The target was a bacterial DUF2190 domain-containing protein, with this sequence: MSLNNKNYAPIQTITIKATEDIPAFRFVNFAGALCGDGLKSLGATDNLCNDGDFCAVTTIGIVLVEASASISLGADVKSDVGGMAANASLGEYTNGHALDDGVAGDLIRVLLTT

The starting binder was an antibody Fv: VH: QVQLVQSGAEVKKPGSSVKVSCKASGGIYDSNGISWVRQAPGQGLEWMGWINIMLGIPNYAQKFQGRVIITADESSNTAYMELNSLKSEDTAVYYCAKATGRYPDDYSDDYIYAFNIWGQGTMVTVSS VL: DIVLTQTPLSLPVSLGDQASISCRSSQSLVASNGNTFLHWYLQKPGQSPKLLIYKASNRFSGVPDRFSGSGSGTDFTLKISRVEAEDLGVYFCSQDKSSPQYTFGAGTKLELK

Computed backbone of the complex, before any changes:
């Protein structure tokens, strides 16, 4: 197994009830759904979560998130429509900062911002 | 030295399906995704979707949602693209591509931010 | 979706000419940290696309310095200072700033007069 030989460090994890199926390594909103494009997230998943199940969401720390775009180290990271990591534009919510370079399909480390 | 090697050309009838394979070789084992891009004759490039081979969860372009199935076999380091309900408009060369320039004997830390590795392409011809 | 508009669609040249190809984006391709997610590819007849320029201005390994990329925001340019026969083919710009998908321009065919 290779996660780019990167340690991620969840500091705080809470349990939420999923309101849709949520893949692993996605941003989640406060209602238990995939976080919307450019919107504030609660945190990120590290396991698949089925609709109606309780799942762990990391809210503080370093998470792995699947990238949907090219991301450079230090980039301001938003959630896209699928809860994946993408580049925040002006006016979009920064959910964290990238600790890795990556492109679509990569798992990257994101330092969550509070 | 990462190489993407695709399966051979196919001729299909309308209404059938095609499944194209893309094997990644050359010793790169990271979590990078493999994308599928097609090109109709004389036309531009059209992104279809990607998959992370390790996660096995595909992501599709909206145009192809419902018609394309992208899968992966981690043990063989191979991605597959299956396009169903073929029409003559699906006649195209289908490419797989990924972003990585890191070569095992090259210890440069330069990461490549765009598709720098492409398969050779697979021609799919849909005709009656 | 972000639309990329390339001009011209066909660019006839003589060997040794300077060539300039434009790519305009319907939305800014600049992230809040200043990074620009516009890339250029060359596709020679019968071949797969090959990366030339990434992040607007960075030449990929092995790309000759006669190729240069510039631009910011929504307007981008690829220049070839002296066209050689090996440079003939179709040039595509692409973006991967806007999720969930990559977008390509329609292409610019660089061909001999």
């Amino acid at each position: 197994m290779s996660l780019n030989n990167k340690n991620y460090a969840p500091i705080q994890t809470i349990t939420i009830k999923a309101t849709e199926d949520i893949p692993a390594f996605r941003f989640v909103n406060f209602a238990g759904a995939l976080c919307g494009d450019g919107l504030k997230s609660l945190g990120a998943t590290d396991n698949l979560c089925n609709d109606g199940d309780f799942c762990a969401v990391t809210t503080i720390g370093i998470v792995l998130v699947e990238a949907s775009a090219s991301i450079s180290l230090g980039a301001d990271v938003k959630s896209d429509v699928g809860g994946m990591a993408a580049n925040a534009s002006l006016g979009e919510y920064t959910n964290g900062h990238a600790l890795d370079d990556g492109v679509a399909g990569d798992l990257i480390r994101v330092l969550l911002t509070t | 030295q990462v190489q993407l090697v695709q399966s051979g050309a196919e001729v299909k009838k309308p209404g059938s399906s095609v499944k194209v394979s893309c094997k990644a070789s050359g010793g790169i084992y990271d979590s990078n995704g493999i994308s599928w891009v097609r090109q109709a004759p004389g036309q531009g490039l059209e992104w279809m979707g990607w998959i992370n081979i390790m996660l096995g969860i595909p992501n599709y372009a909206q145009k192809f949602q419902g018609r394309v199935i992208i899968t992966a076999d981690e043990s063989s380091n191979t991605a597959y693209m299956e396009l169903n309900s073929l029409k003559s408009e699906d006649t195209a060369v289908y490419y797989c591509a990924k972003a990585t320039g890191r070569y095992p004997d090259d210890y440069s830390d330069d990461y490549i931010y765009a598709f720098n590795i492409w398969g050779q392409g697979t021609m799919v011809t849909v005709s009656s | 979706d972000i639309v990329l508009t390339q001009t011209p669609l066909s660019l006839p040249v003589s060997l040794g000419d300077q060539a300039s190809i434009s790519c305009r984006s319907s939305q800014s391709l600049v992230a809040s940290n200043g990074n620009t997610f516009l890339h250029w590819y060359l596709q020679k007849p019968g071949q797969s696309p090959k990366l030339l320029i990434y992040k607007a201005s960075n030449r990929f390994s092995g790309v000759p310095d006669r190729f240069s990329g510039s631009g910011s925001g929504t307007d981008f340019t690829l220049k070839i200072s002296r066209v050689e026969a090996e440079d003939l083919g179709v040039y595509f710009c692409s973006q991967d700033k806007s999720s969930p998908q990559y977008t390509f321009g329609a292409g610019t065919k660089l061909e001999l007069k």

Every structure described here was predicted, and every verdict on binding was drawn from those predictions, with nothing measured. Binder residues carry H: for the heavy chain or L: for the light chain, and target residues have no prefix. Numbering runs sequentially along each chain.

The site centred on two stretches of the target, Ser68 to Asp76 and Asp101 to Leu107. In the starting model, the light chain met the first mainly through hydrogen bonds, while the heavy chain covered most of the second. H:Trp50 and H:Tyr113 each reached both. Every design was built on, and compared with, the best one so far, called the parent.

## Design 1: L:Ser99

Changing L:serine 99 to lysine gave a design that ranked worse than the parent. This CDR-L3 serine had sat against Ser68 and Asp80 and hydrogen-bonded to both. With lysine, the complex could not be modelled reliably. A positive charge near an aspartate can look attractive, but the long side chain probably could not reproduce the close geometry of a serine hydroxyl.

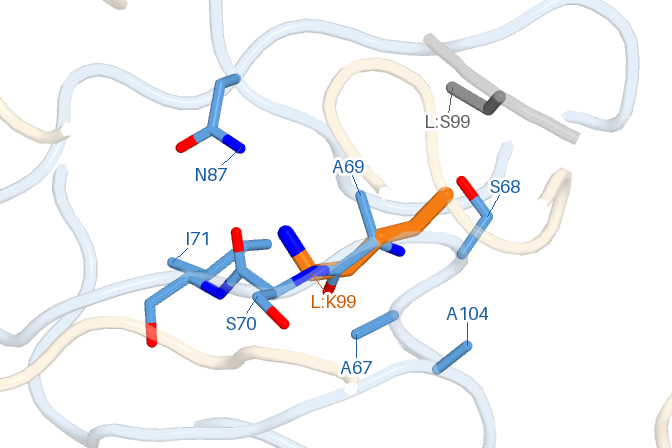
The edit of L:serine 99 (gray) to lysine (orange) is overlaid on the parent's pose, with target residues including Ser68, Ala69 and Ser70 in blue. In every panel, a dashed line is a polar contact in that particular model; the text goes by what most predictions agree on, which may be fewer bonds.

## Design 2: H:Tyr113

The edit of H:tyrosine 113 to threonine was predicted to be damaging. In CDR-H3, the tyrosine had rested against Ser72 and Asp101, hydrogen-bonding to Asp101 and, through its backbone, to Ser70. The variant yielded no dependable binding pose. Threonine also has a hydroxyl, but it likely lacked the reach and broad surface of the ring.

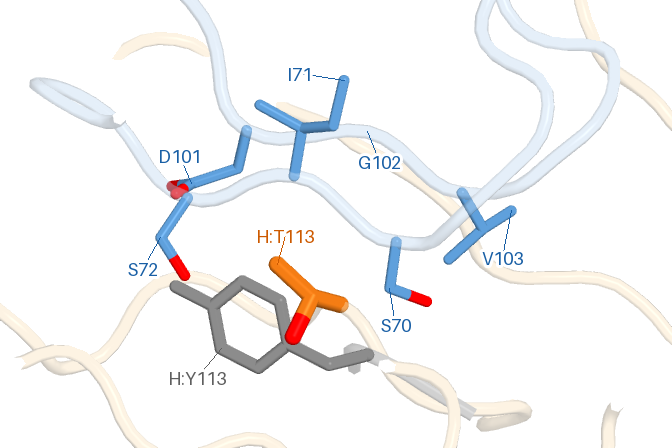
The change of H:tyrosine 113 to threonine is shown beside Ser70, Ser72 and Asp101.

## Design 3: H:Tyr111

Computed binding went down on changing H:tyrosine 111 to aspartate. This CDR-H3 tyrosine had lain over Asp101 and Gly102 and formed a hydrogen bond with Asp106. The new complex was too uncertain for contacts to be assigned. Plausibly, the edit both removed useful surface and brought a negative charge up against the target's aspartates.

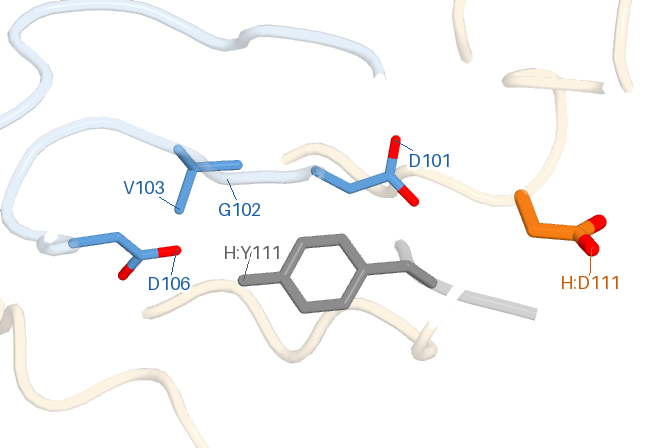
The edit of H:tyrosine 111 to aspartate is laid onto the parent's pose near Asp101, Gly102 and Asp106.

## Design 4: H:Tyr113

A design changing H:tyrosine 113 to leucine scored below the parent. No trustworthy pose emerged to compare with the tyrosine's contacts at Ser70, Ser72 and Asp101. Leucine offers hydrophobic bulk without a flat ring or a hydroxyl, so the result suggested that bulk alone was not enough on this polar patch.

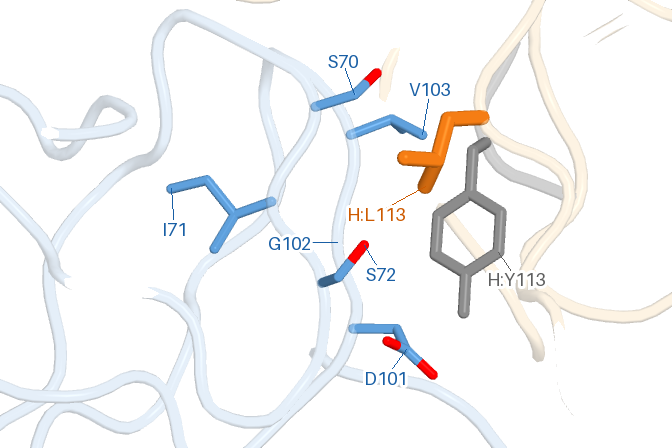
Ser70, Ser72, Asp101 and Val103 surround the edit of H:tyrosine 113 to leucine.

## Design 5: H:Asn52

With the edit of H:asparagine 52 to arginine, the modelled interface deteriorated. The CDR-H2 asparagine had hydrogen-bonded to the backbone of Gly105, whereas the arginine variant could not be placed with confidence. A backbone partner has little freedom to adjust, which may have favored the short amide over a much longer side chain.

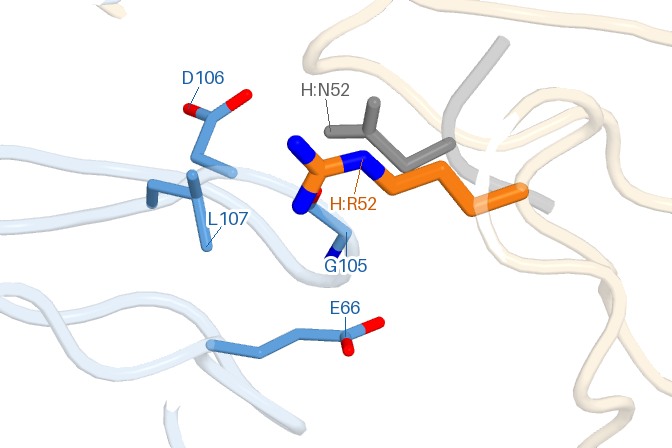
The change of H:asparagine 52 to arginine appears with Glu66, Gly105, Asp106 and Leu107.

## Design 6: L:Ser99

Editing L:serine 99 to phenylalanine was predicted to be damaging. It removed the hydroxyl from a residue that had bonded to Ser68 and Asp80, and the binder's placement became uncertain. Since a charged and an aromatic replacement had both ranked worse, this position appeared to need something small and polar.

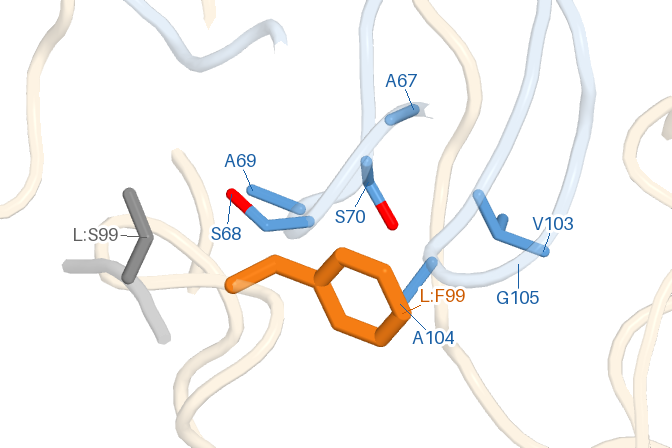
The edit of L:serine 99 to phenylalanine is superimposed on the parent's pose near Ser68, Ala69 and Ala104.

## Design 7: H:Tyr113 and L:Asp96

This design changed H:tyrosine 113 to leucine and L:aspartate 96 to asparagine, and it ranked worse. Both original residues had hydrogen-bonded to Ser70, the aspartate from CDR-L3, and the variant gave no reliable pose. The leucine edit had already scored below the same parent alone, so the effect of the asparagine remained unknown.

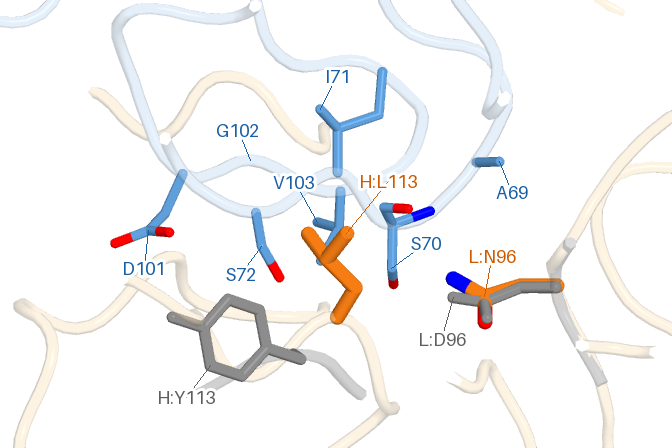
The edits of H:tyrosine 113 to leucine and L:aspartate 96 to asparagine are overlaid on the parent's pose around Ser70, Ser72 and Asp101.

## Design 8: H:Thr100

On changing H:threonine 100 to glycine, computed binding went up sharply. The CDR-H3 threonine had made no consistent contact with the target, and the glycine only grazed Val103. Elsewhere, H:Ile57 came to rest against Pro23, while H:Tyr111 lost its hydrogen bond to Asp106.

These contacts did not explain so large a gain. Glycine has no side chain and permits unusual backbone angles, so it may have let the loop settle more comfortably. This design became the parent.

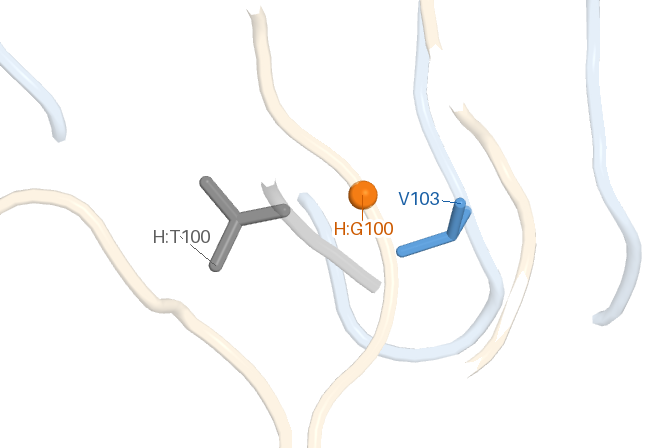
The edit of H:threonine 100 to glycine is shown next to Val103.

## Design 9: L:Phe37

The edit of L:phenylalanine 37 to leucine was predicted to be tolerated, ranking about level with the parent. Both side chains leaned on Ser70 from CDR-L1, suggesting that this contact did not require an aromatic ring. The edit was not carried forward.

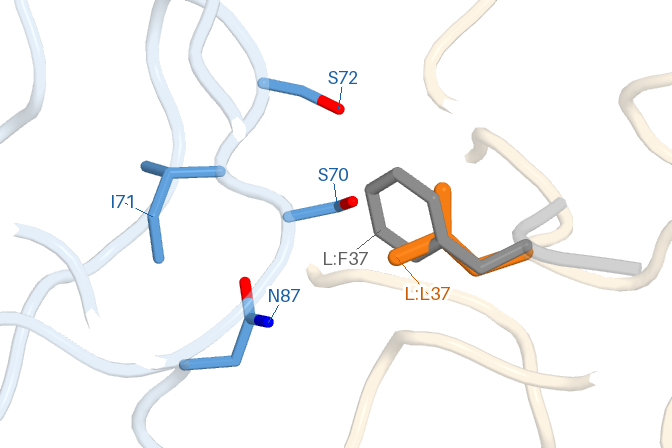
The change of L:phenylalanine 37 to leucine is drawn with Ser70, Ser72 and Asn87.

## Design 10: L:Ala31

The modelled interface improved with the edit of L:alanine 31 to aspartate. In the parent, this CDR-L1 alanine had no persistent contact, whereas the aspartate hydrogen-bonded to Ser72. L:Asn33 also gained a bond to Ser72, and H:Tyr113 lost the one it had made to that serine in the parent. A carboxylate is a good acceptor for a hydroxyl, and it probably helped organize CDR-L1 around Ser72. The edit was kept in the new parent.

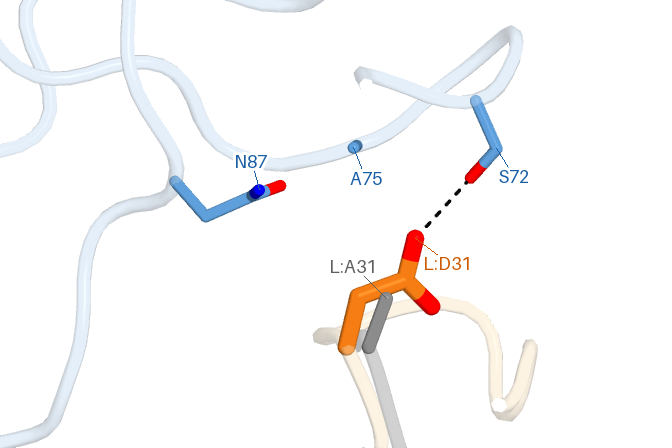
Ser72, Ala75 and Asn87 are shown around the edit of L:alanine 31 to aspartate.

## Design 11: H:Asn52

Changing H:asparagine 52 to tyrosine produced a design that scored below the parent. The ring spread across Gly105, Asp106 and Leu107, but the hydrogen bond to the Gly105 backbone disappeared, as did one between H:Ser31 and Asp106. Together with the arginine result, this suggested that a compact, well-placed hydrogen bond was worth more here than a larger side chain. The asparagine stayed.

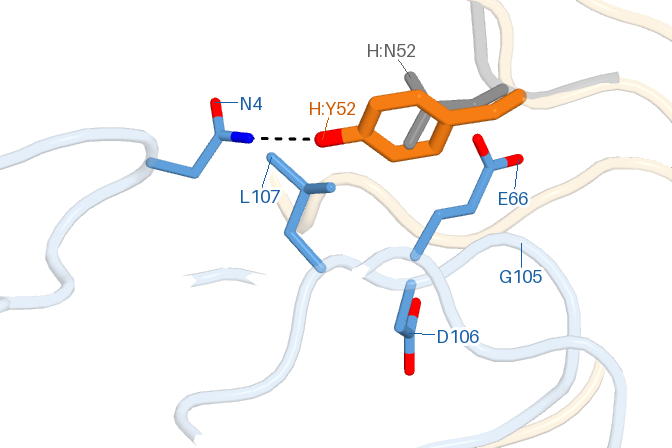
The edit of H:asparagine 52 to tyrosine appears beside Gly105, Asp106 and Leu107.

## Design 12: H:Tyr113

The design changing H:tyrosine 113 to arginine ranked far worse. In the parent, the tyrosine touched Ser70, Ser72, Asp101 and Val103 and hydrogen-bonded to Asp101. The arginine lay along Asp101, Gly102 and Val103, giving up the serines and that bond. Also lost were the salt bridge from H:Arg102 to Asp101, the contact of H:Tyr111 with Gly102, and the bond from L:Asn33 to Ser72.

Asp101 thus already had a positive partner, and another arginine may have disturbed that pairing. As with threonine and leucine, the likely underlying cost was the loss of a ring that spanned both halves of the site.

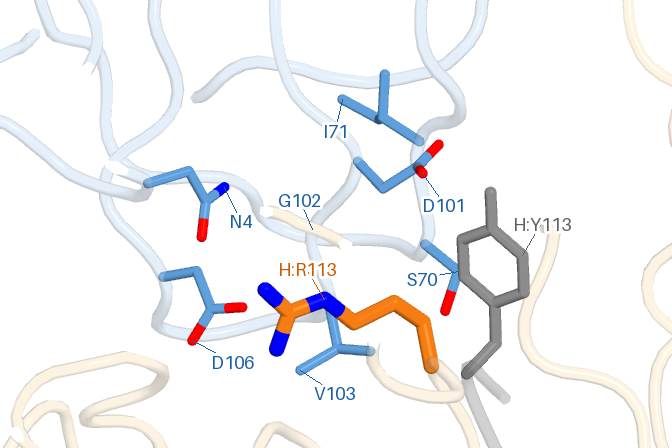
The change of H:tyrosine 113 to arginine is shown with Ser70, Asp101, Gly102 and Val103.

## Design 13: H:Gly33

Editing H:glycine 33 to alanine was predicted to be advantageous. The CDR-H1 glycine had only brushed Ala104 and Gly105, while the alanine sat against Gly105. H:Ile57 lost its contact with Pro23. A target glycine leaves its backbone open to close approach, and a methyl group plausibly filled the small space above it. This design took over as the parent.

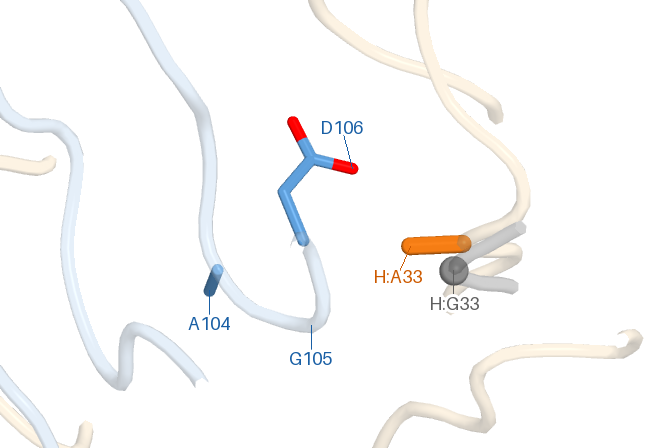
Ala104, Gly105 and Asp106 accompany the edit of H:glycine 33 to alanine.

## Design 14: H:Asn59 and H:Ala99

When H:asparagine 59 to leucine was combined with H:alanine 99 to phenylalanine, computed binding went down steeply. H:Leu59 in CDR-H2 skimmed Met84 as the asparagine had, and H:Phe99 in CDR-H3 met Val103 as the alanine had. H:Asn52 gained contact with Gly105 and L:Tyr102 bonded to the Ala104 backbone, while L:Asn33 lost contact with Gly74.

These shifts did not account for the large drop. Phenylalanine may have crowded a space suited to alanine, but neither edit was tested alone. Both were discarded.

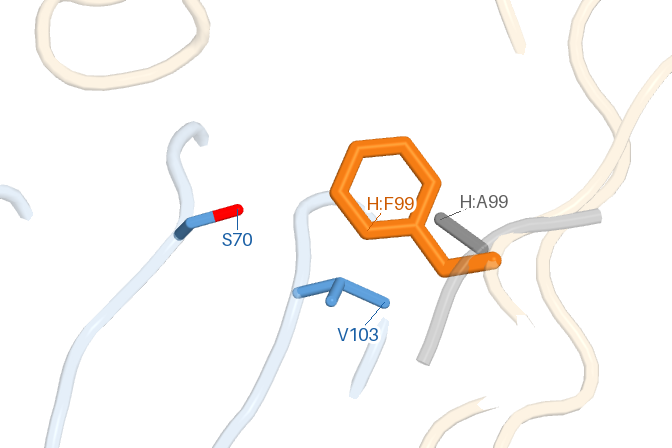
The edit of H:alanine 99 to phenylalanine is drawn near Ser70 and Val103.

## Design 15: L:Ser98 and L:Gln101

A design changing L:serine 98 to threonine and L:glutamine 101 to proline scored above the parent. In CDR-L3, the serine had lightly touched Ala69, and the threonine lightly touched Ser68 as well. The glutamine had lacked a stable contact, whereas the proline rested on Ser68.

Proline restricts the backbone and threonine is branched close to it, so the pair may have steadied the loop around L:Ser99. Their separate contributions could not be told apart, and both were carried forward.

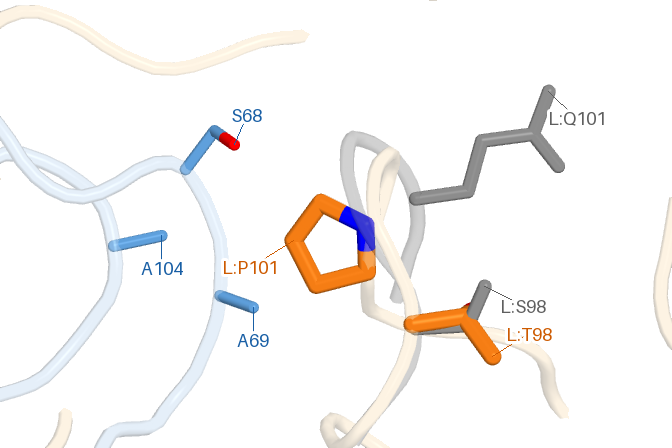
The edits of L:glutamine 101 to proline and L:serine 98 to threonine appear with Ser68, Ala69 and Ala104.

## Design 16: H:Ile57 and L:Asn33

Changing H:isoleucine 57 to leucine and L:asparagine 33 to glutamine left computed binding about the same. The CDR-H2 isoleucine had made glancing contact with Pro23, Arg26 and Glu66, and the leucine kept only that with Glu66. In CDR-L1, the glutamine retained contact with Gly74 and added Ala75, but lost the hydrogen bonds to Ser72 and the Leu73 backbone. New packing may have offset the lost bonds, although the paired edits left this uncertain. The parent was retained.

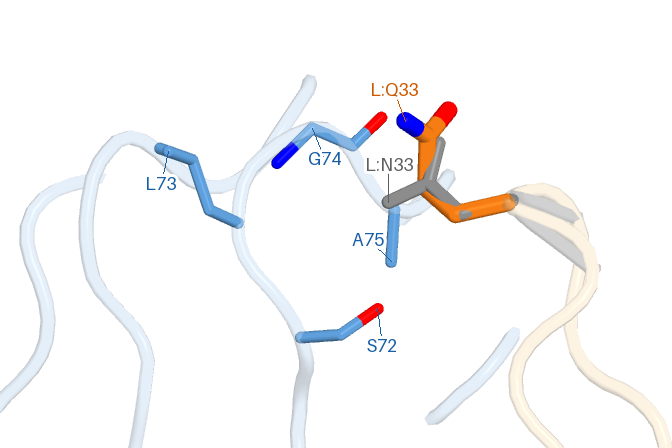
The edit of L:asparagine 33 to glutamine is shown alongside Ser72, Leu73, Gly74 and Ala75.

## What the predictions favored

Design 15 was the best overall and ranked far better than the start. It carried H:glycine 33 to alanine, H:threonine 100 to glycine, L:alanine 31 to aspartate, L:serine 98 to threonine and L:glutamine 101 to proline, and its interface was predicted with confidence.

Its sequence was: VH: QVQLVQSGAEVKKPGSSVKVSCKASGGIYDSNAISWVRQAPGQGLEWMGWINIMLGIPNYAQKFQGRVIITADESSNTAYMELNSLKSEDTAVYYCAKAGGRYPDDYSDDYIYAFNIWGQGTMVTVSS VL: DIVLTQTPLSLPVSLGDQASISCRSSQSLVDSNGNTFLHWYLQKPGQSPKLLIYKASNRFSGVPDRFSGSGSGTDFTLKISRVEAEDLGVYFCSQDKTSPPYTFGAGTKLELK

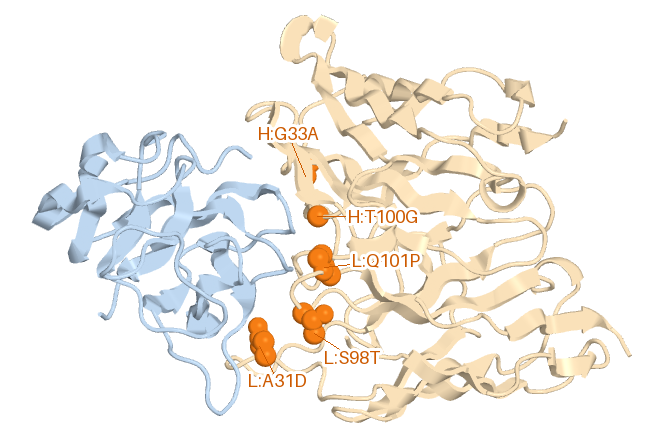
The whole final complex shows the target in pale blue and the binder in pale orange, with orange spheres marking side chains that differ from the start.

Around Asp101, the predictions favored tyrosines at H:111 and H:113, with H:Arg102 supplying a salt bridge. The neighboring Val103 to Gly105 stretch suited compact partners: H:Ala99 and H:Ala33 for close packing, and H:Asn52 for a bond to the backbone. H:Trp50 and H:Leu55, never edited, covered nonpolar surface that included Met84, Phe25 and Leu107.

At the target's serines, the models favored short polar side chains, with L:Ser99 at Ser68, L:Asp96 at Ser70, and L:Asp31 joining L:Asn33 and L:Asn35 at Ser72. Either phenylalanine or leucine served at L:37. The gains came from positions that had little contact in their parent, including glycine at H:100 and the pairing of L:Thr98 with L:Pro101, which may have acted through loop shape.

The predictions argued against replacing either of those tyrosines, putting a large side chain at H:52 or L:99, or combining H:Leu59 with H:Phe99. They favored keeping the tyrosine contacts and short hydrogen-bonding side chains in place, and refining the fit around them with small residues.